Nanobody recognition of an EFTu/EF1A C-terminal domain

A protein surface made of strands and loops offers a partner a mixture of charged groups, nonpolar side chains and exposed backbone. The chemical problem is to cover that surface closely while compensating the polar groups for the water they lose. Here the surface belongs to a translation elongation factor EFTu/EF1A C-terminal domain-containing protein from the Chryseobacterium group, and the binder is a nanobody of 126 residues.

Target sequence: MKQPSHFKALINYYSTEKGGLVSPISTGFRAAFQFPFELQTYIGVHIFEEEDLIFPGDSATLDIALINADSFLDKLYTGMDFEISDNSGIIANGIITNVYS

Starting nanobody: QVQLQESGGGLVQPGSSLRLSCAASGFNFERFRMHWVRQAPGKGPEWVSIISGFLGTTNYATSVKGRFSISRDNPSKTLYLQMNSLRPEDSAVYYCARDQISIDPDSDHATVTLYRGQGTQVTVSS

A model of the two together, with the target as the first chain:
């Protein structure tokens, strides 16, 4: 069964020299999503074309599927900001452009 | 090495204000969400406030909402807590803390723990 996307977002990935991504990422990349006014952090799966890569410093529009976030999904809205983190800290920021129903 | 050094605590009367500071070093301060946590004697830790790394968004425990204000200055790598209308129940050691996020490729959950400093004592007493 295909993993459903919950929203589409424009995401700005910080360059390696600014402390962001250290290598390109491919579809299926998992990172921690942190939303305004929400203490709970959710794993989000990046969903985009399998042949594509997102490089450090890139901006990209792509789909996200949040994991174990069913109770949070009704709080998502177009224009909502968020930050993305890995073990080294915040690696990107983004804004929701479409919420899927 | 990650270092967090709190200051600005003290003994004050109810209704007073205090401003806590936290100097951060050893990490890229702007890349982390920051928190204030407090612990009164004989009690477990109580979360007080959070501020985002980049977005400037904040949240507060219900017990302090409207009285406390968290802020940060990324160029000086300093976190602040402005505490107004202090009450005796606000007496505690206050810790500044950084998010520590751990993601396991096999896990459906991000683990979030807090790396905290040594704390500054706030005592609100008549």
């Amino acid at each position: 069964m295909k993993q459903p996307s919950h929203f589409k977002a424009l995401i700005n990935y910080y360059s390696t020299e600014k402390g962001g991504l250290v290598s390109p990422i491919s579809t299926g990349f998992r990172a921690a999503f942190q939303f305004p006014f929400e203490l709970q952090t959710y794993i989000g799966v990046h969903i985009f074309e399998e042949e594509d890569l997102i490089f450090p410093g890139d901006s990209a529009t792509l789909d996200i599927a949040l994991i174990n976030a069913d109770s949070f999904l009704d709080k998502l809205y177009t224009g909502m900001d968020f930050e993305i983190s890995d073990n080294s800290g915040i690696i990107a920021n983004g804004i929701i452009t479409n919420v899927y129903s | 090495q990650v270092q967090l050094q709190e200051s600005g605590g003290g003994l004050v009367q109810p209704g007073s204000s205090l401003r806590l500071s936290c100097a951060a070093s050893g990490f890229n301060f702007e890349r982390f969400r920051m928190h204030w946590v407090r612990q009164a004697p004989g009690k477990g830790p109580e979360w007080v406030s959070i501020i985002s790394g980049f977005l400037g968004t904040t949240n507060y425990a219900t017990s302090v909402k409207g009285r406390f204000s968290i802020s940060r200055d990324n160029p000086s790598k300093t976190l602040y807590l402005q505490m107004n209308s202090l009450r005796p129940e606000d007496s505690a050691v206050y810790y500044c803390a950084r998010d520590q996020i751990s993601i396991d490729p096999d896990s459906d959950h991000a683990t979030v723990t807090l790396y905290r400093g040594q704390g500054t004592q706030v005592t609100v007493s008549s």

All structures and effects on binding are computed predictions, plausible perhaps, but not measured. Residues are numbered sequentially along each chain, not by an antibody convention. Each variant is made from, and compared with, the best design so far, called the parent. Changes are always in the binder, whose recognition loops are CDR1, CDR2 and CDR3.

Variant 1. I103L alters a CDR3 isoleucine that rests on target Ala31, Ala32 and Ile43 and makes a backbone hydrogen bond to target Asn87. The model suggests that the change does not appreciably affect recognition, and the parent stays. Leucine keeps Ala31 and the hydrogen bond but trades Ala32 and Ile43 for target Asp86, apparently an even exchange between similar nonpolar side chains.

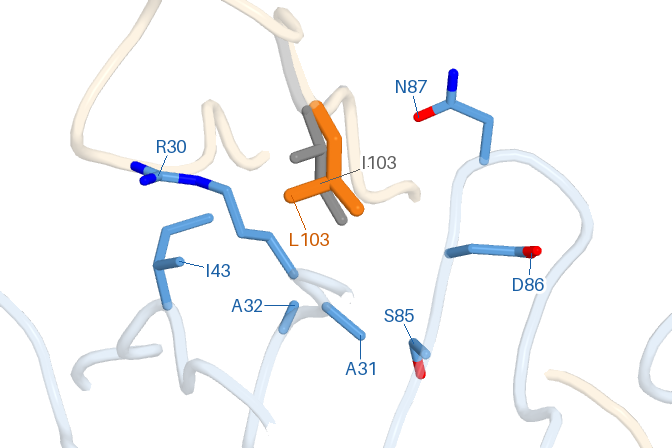
I103L, with the old side chain in gray, the new one in orange, and target residues including Ala31, Ile43 and Asp86 in blue. Only one of the repeated predictions is pictured each time, with dashes for its possible hydrogen bonds; the text follows the consensus of the predictions, so the two can differ.

Variant 2. D99E lengthens a CDR3 aspartate that only just reaches target Gln34. The variant is a keeper, predicted to bind better, and becomes the parent. Glu99 forms a hydrogen bond with Gln34, although binder Ile50 loses its packing against target Leu39. The extra methylene probably brings the same carboxylate within bonding distance of the amide.

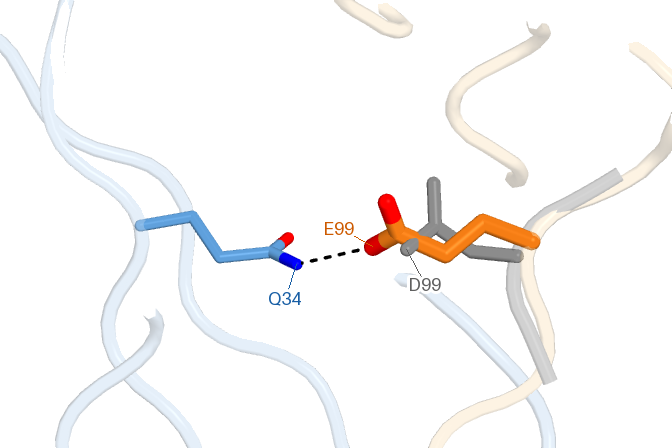
D99E beside target Gln34.

Variant 3. I101L+H109L changes two lightly engaged CDR3 residues: Ile101 grazes a patch including target Ala32, Gln34 and Ser85, and His109 grazes target Ile43 and Asn68. The predicted effect is that binding gets weaker, so the pair is discarded. Leu101 settles against Ser85, Leu109 remains peripheral, and binder Gly53 loses its backbone hydrogen bond to target Glu83. That loss may matter, but it cannot be assigned to either change.

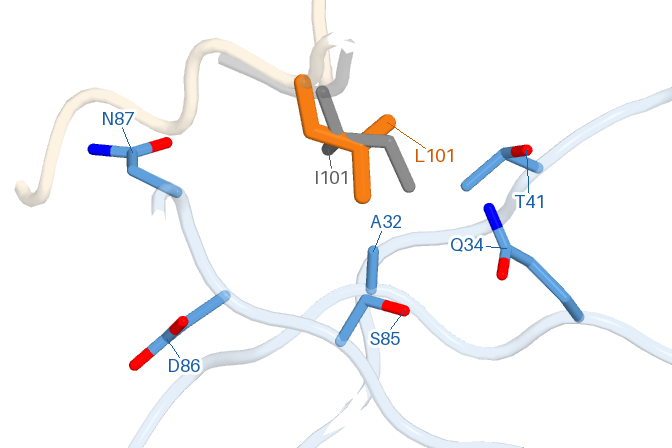
I101L among target Ala32, Gln34, Thr41 and Ser85.

Variant 4. R31T+P105Q replaces a CDR1 arginine that lies against target Tyr14 and Lys18, bonding to the backbones of Lys18 and Ile90, and a CDR3 proline that skims target Arg30. The pair can be called neutral for predicted binding and is not kept. Thr31 retains only the backbone bond to Ile90, while Gln105 bonds to the Arg30 backbone and binder Asn28 to that of Lys18. These gains may offset the missing arginine.

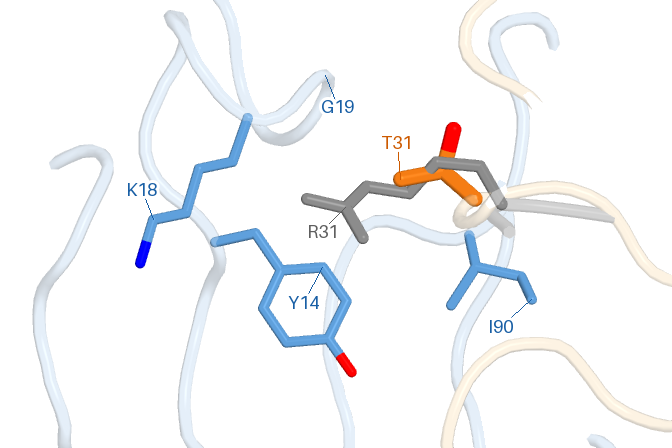
R31T with target Tyr14, Lys18, Gly19 and Ile90.

Variant 5. S52Y puts an aromatic ring in place of a CDR2 serine at the fringe of target Glu83. With this change, the binder is expected to hold the target about as firmly, and the parent stands. Tyr52 lies against target Phe35 and Glu83 and bonds to the Phe35 backbone, but binder framework residue Trp47 loses its contact with target Leu39, perhaps cancelling the benefit.

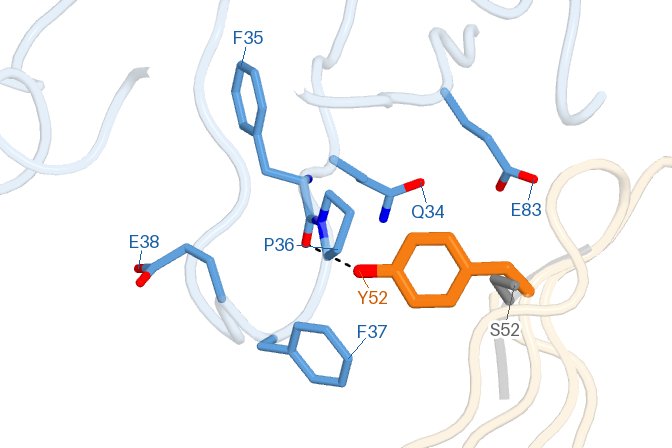
S52Y with target Phe35, Pro36, Phe37 and Glu83.

Variant 6. T57Y+I103L enlarges a CDR2 threonine that touches target Pro36 and Phe37, and again replaces the isoleucine over target Ala31, Ala32 and Ile43. Relative to the parent, predicted binding improves, and both changes are carried forward. Tyr57 meets Pro36 and hydrogen bonds to target Asp81, while Leu103 now adds target Asp86 without giving up its neighbors. The earlier neutrality of I103L points toward the tyrosine, but the leucine sits differently here and may contribute.

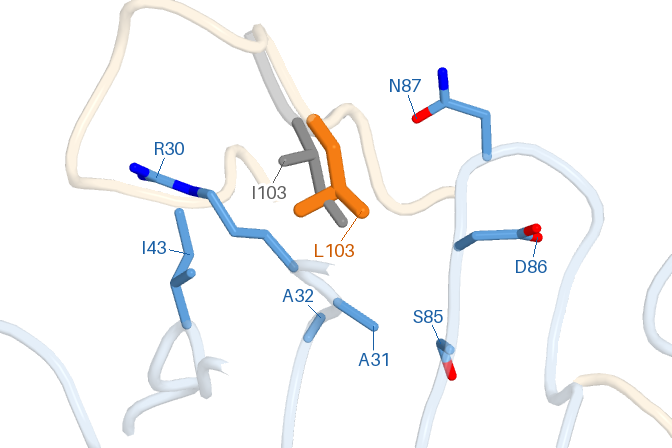
I103L with target Ala31, Ala32, Ile43 and Asp86.

Variant 7. S52R+S107Q replaces the serine near target Glu83 and a CDR3 serine whose backbone bonds to target Arg30. The model suggests that the pair greatly hinders recognition, and it is dropped. Arg52 presses against Glu83 without forming a salt bridge, and Gln107 touches Arg30 but loses the hydrogen bond. A poorly compensated charge, the lost bond, or both could be responsible.

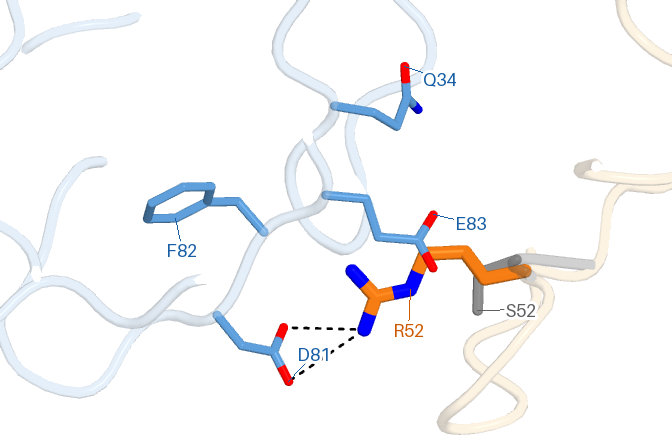
S52R with target Gln34, Asp81, Phe82 and Glu83.

Variant 8. F54G+P105L+A110V spans two loops. In CDR2, Phe54 contacts target Asn93 and bonds through its backbone to target Glu83; in CDR3, Pro105 brushes target Arg30, and Ala110 brushes target Ala32, Thr41 and Ile43. The variant is predicted to bind better and is kept whole. Gly54 preserves the backbone bond, Val110 fits against Thr41 and Ile43, and Leu105 lies along Arg30, making a backbone bond to it as binder Ser107 loses its own. Fuller CDR3 packing is a plausible cause, though no change is isolated.

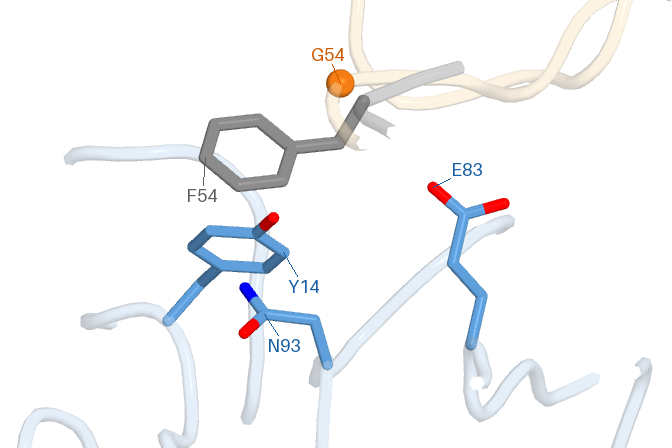
F54G with target Tyr14, Glu83 and Asn93.

Variant 9. I50V+H109Y alters two marginal contacts, Ile50 of CDR2 with target Leu39 and His109 with target Ile43. The expected effect is that binding gets neither stronger nor weaker, so the parent is retained. Both new side chains remain marginal, although binder Asn59 now meets Leu39. Neither seems close enough to the target to add much.

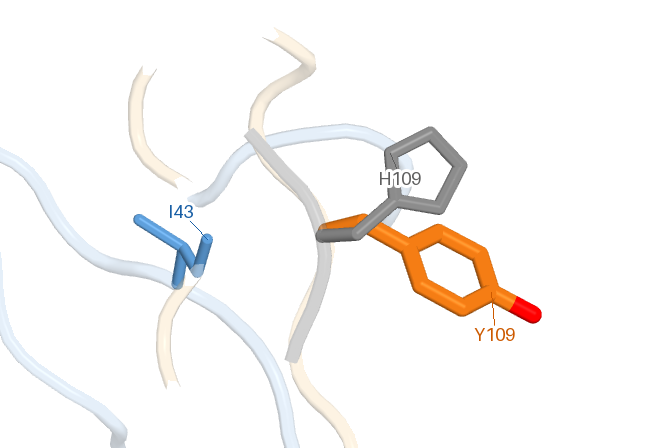
H109Y beside target Ile43.

Variant 10. I101L, now alone, moves the branch point of a side chain loosely surrounded by target Ala32, Gln34, Thr41 and Ser85 through Asn87. It counts as neutral for modelled binding and is not adopted. Leucine is just as loosely engaged, and binder Asp108 gains contact with target Ile43. This casts suspicion on H109L in variant 3, although the parent has since changed.

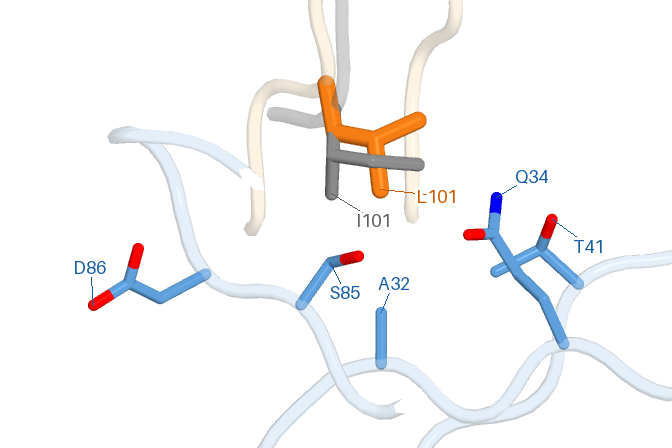
I101L with target Ala32, Gln34, Ser85 and Asp86.

Variant 11. R31G removes a side chain that, in this parent, lies against target Tyr14 and Ile90 and bonds to the backbone of target Lys18. With glycine, the binder is predicted to hold the target less firmly, so arginine stays. Only the bond between the backbones of binder residue 31 and Ile90 survives. The side chain contacts probably count when nothing replaces them, and glycine may also loosen the loop.

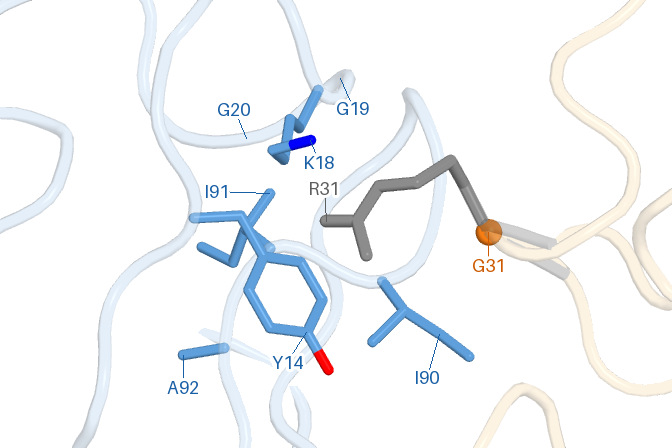
R31G with target Tyr14, Lys18 and Ile90.

Variant 12. G53F+S102H+L105Y introduces three rings. In the parent, Gly53 of CDR2 makes a backbone bond to target Glu83, Ser102 of CDR3 hardly reaches target Asn87, and Leu105 both touches and bonds to target Arg30. Computed binding deteriorates sharply, and the set is rejected. Phe53 and Tyr105 touch their partners without those bonds, while His102 stays peripheral. CDR1 also loses its backbone bond to target Ile90 and its contacts with target Ser88 and Gly89, suggesting that the added bulk unseats the binder.

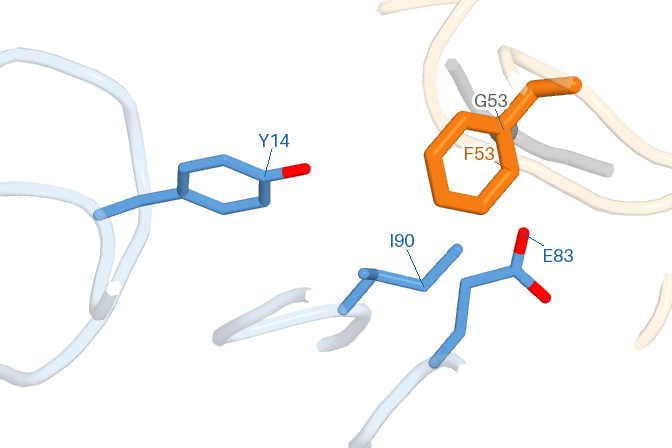
G53F with target Tyr14, Glu83 and Ile90.

Variant 13. S52G strips the side chain from the serine bordering target Glu83. The model suggests that this hinders recognition, and serine is retained. Gly52 is similarly remote from Glu83, and binder Leu55 even gains a backbone bond to that residue, so the contacts do not explain the result. Since tyrosine is tolerated here in an earlier parent, the flexibility of glycine is a possible cause.

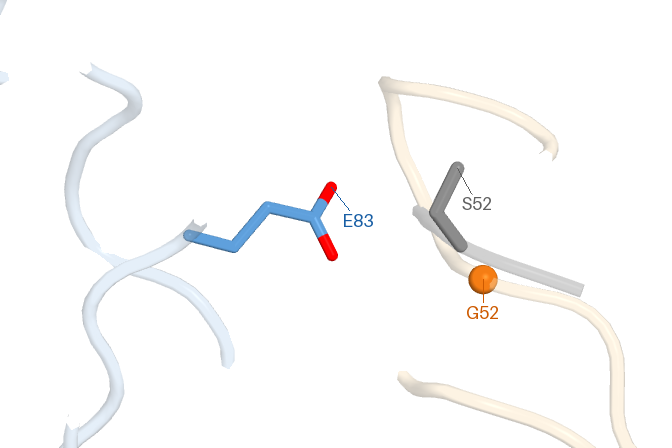
S52G beside target Glu83.

Variant 14. L55Y+V110N adds polar groups at two aliphatic positions: Leu55 of CDR2 covers target Phe82, Glu83 and Asn93, and Val110 covers target Thr41 and Ile43. The variant is one to drop, predicted to bind far worse. Tyr55 hydrogen bonds to Asn93 but leaves Phe82 and Glu83, while Asn110 keeps its neighbors and bonds to the Thr41 backbone. The new bonds presumably fail to repay the lost packing and the cost of taking polar groups out of water.

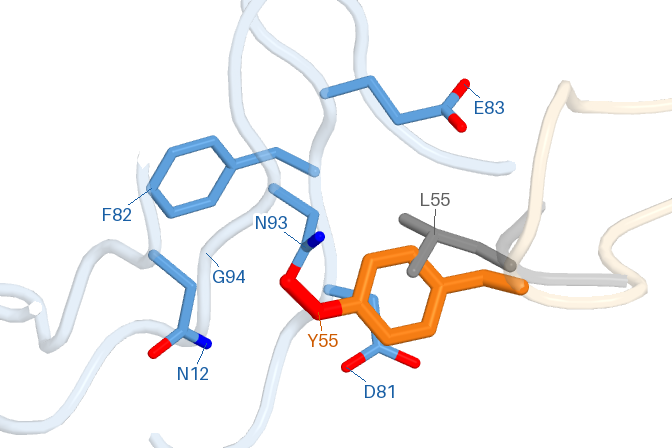
L55Y with target Asp81, Phe82, Glu83 and Asn93.

Variant 15. G53P+Y57R changes the glycine bonded to target Glu83 and the tyrosine resting on target Pro36. The predicted effect is that binding gets much weaker, and neither change is kept. Arg57 forms a salt bridge with target Asp81 but leaves Pro36; Pro53 touches target Glu83 and Ile90 without the backbone bond. Proline has no amide hydrogen and restricts the backbone, so it may distort CDR2, though the arginine could share the blame.

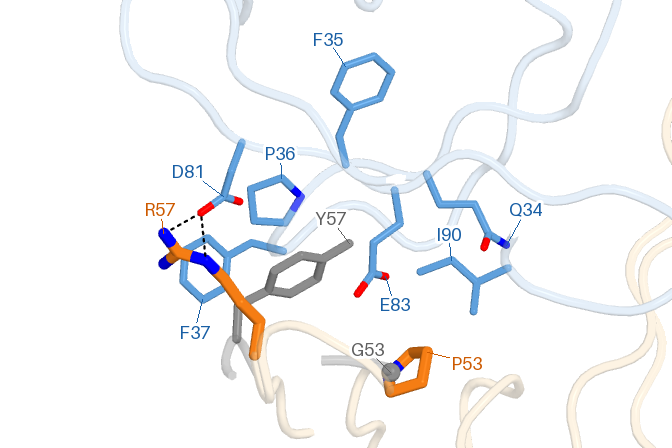
G53P+Y57R with target Pro36, Asp81, Glu83 and Ile90.

Variant 16. R31Y+Y57V+I101L alters the arginine engaging target Tyr14, Lys18 and Ile90, the tyrosine on target Pro36, and the isoleucine loosely facing target Ser85. The combination is a heavy loser for predicted binding and is set aside. Tyr31 touches Tyr14 and Lys18 and keeps the backbone bond to Ile90, but not the bond to Lys18. Val57 still meets Pro36, and Leu101 remains loose. These modest shifts do not readily explain so large a loss.

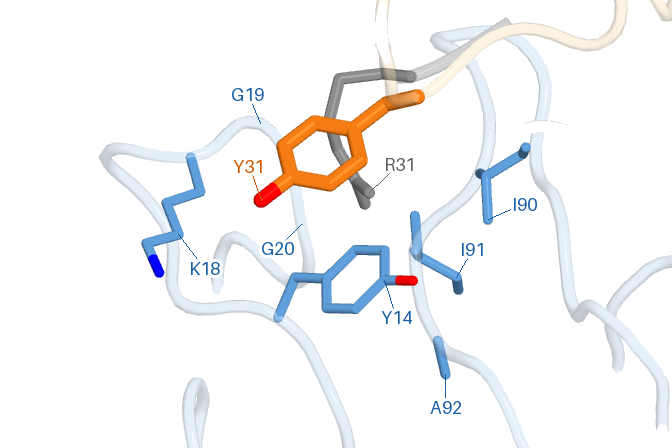
R31Y with target Tyr14, Lys18, Gly19 and Ile90.

Variant 17. Y57I exchanges the ring on target Pro36 for a branched aliphatic group. With isoleucine, the binder is expected to hold the target about as firmly, and tyrosine stays. Ile57 preserves the proline contact, which suggests that nonpolar coverage matters more here than an aromatic ring or a hydroxyl.

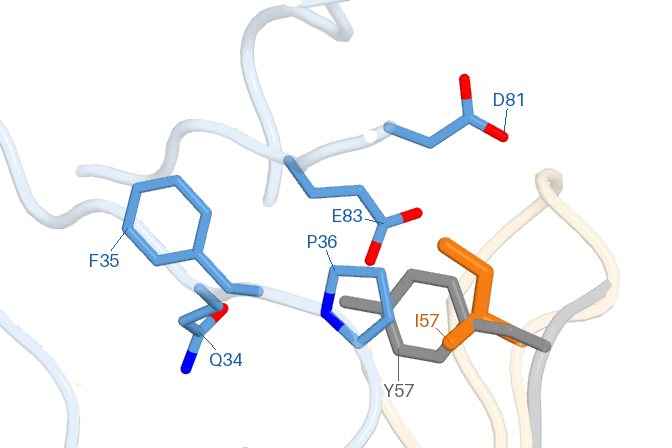
Y57I with target Phe35, Pro36 and Asp81.

Variant 18. N28M replaces a CDR1 asparagine in glancing contact with target Lys18 and Gly19. Relative to the parent, predicted binding improves, and the change is adopted. Met28 lies against both residues. Its longer, flexible side chain probably adapts to the nonpolar surface offered by the lysine's methylenes and the neighboring glycine.

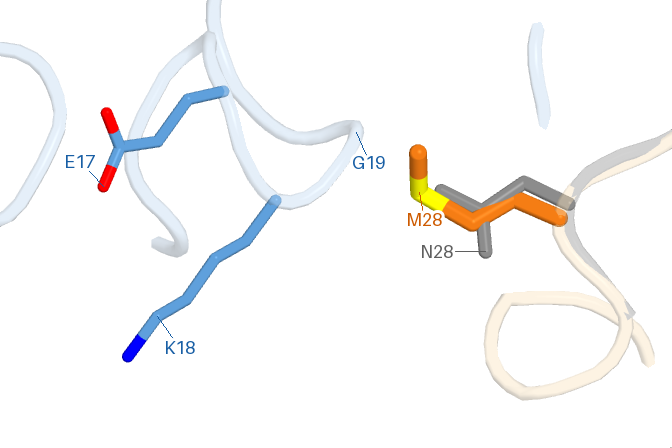
N28M with target Glu17, Lys18 and Gly19.

Variant 19. M28N+E99D restores two starting residues, replacing the methionine on target Lys18 and Gly19 and the glutamate bonded to target Gln34. The model suggests that this hinders recognition, so the parent stands. Asn28 bonds to the Lys18 backbone but gives up the packing, and Asp99 falls short of bonding to Gln34. The loss agrees with the separate gains in variants 2 and 18.

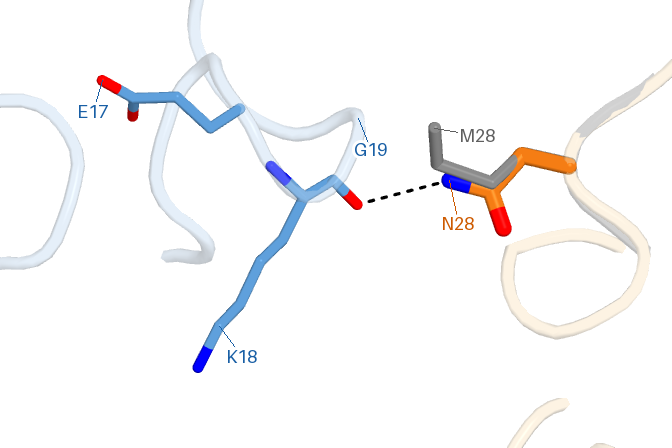
M28N with target Glu17, Lys18 and Gly19.

The best design overall is variant 18, which carries N28M+F54G+T57Y+D99E+I103L+P105L+A110V. It is predicted to bind far better than the starting nanobody, and its interface is modelled with confidence.

Final nanobody: QVQLQESGGGLVQPGSSLRLSCAASGFMFERFRMHWVRQAPGKGPEWVSIISGGLGYTNYATSVKGRFSISRDNPSKTLYLQMNSLRPEDSAVYYCAREQISLDLDSDHVTVTLYRGQGTQVTVSS

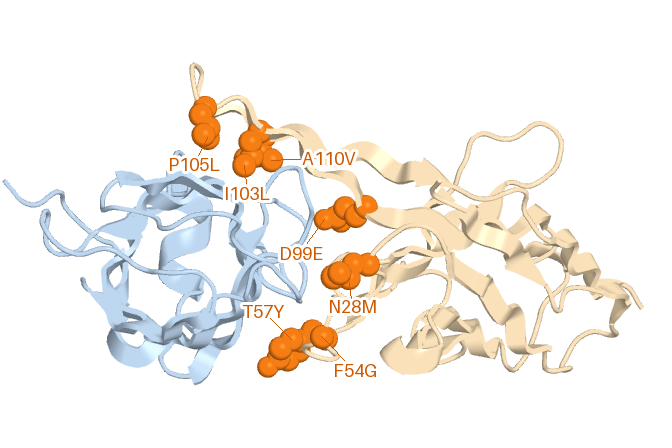
The final complex, with the target in pale blue, the binder in pale orange, and side chains that differ from the start as orange spheres.

The predictions favor a binder that combines backbone hydrogen bonds with nonpolar side chains of moderate size. In CDR1, they favor methionine at 28 against target Lys18 and Gly19, and support keeping arginine at 31, which reaches target Tyr14 and the Lys18 backbone while its own backbone pairs with target Ile90. In CDR2, Gly53 and Gly54 bond to target Glu83, Leu55 covers target Asp81 through Glu83, and either tyrosine or isoleucine at 57 serves against target Pro36.

In CDR3, the predictions favor glutamate at 99, long enough to reach target Gln34. They also favor designs with Leu103 over target Ala31, Ala32 and Ile43, Leu105 along target Arg30, and Val110 against target Thr41 and Ile43, although these three enter only in combinations. Binder Phe32 on target Ser88 and Gly89, and the salt bridge from binder Asp108 to target Arg30, belong to the interface but are never varied.

The predictions disfavor glycine at binder positions 31 and 52. With less certainty about the individual culprits, they also disfavor combinations that put bulk or proline at 53, arginine at 52, or more polar residues at 55 and 110. The changes tried at the loosely engaged positions 50, 101 and 109 bring no gain. On this surface, a new hydrogen bond or salt bridge is not expected to help when it comes at the expense of existing packing or backbone bonds.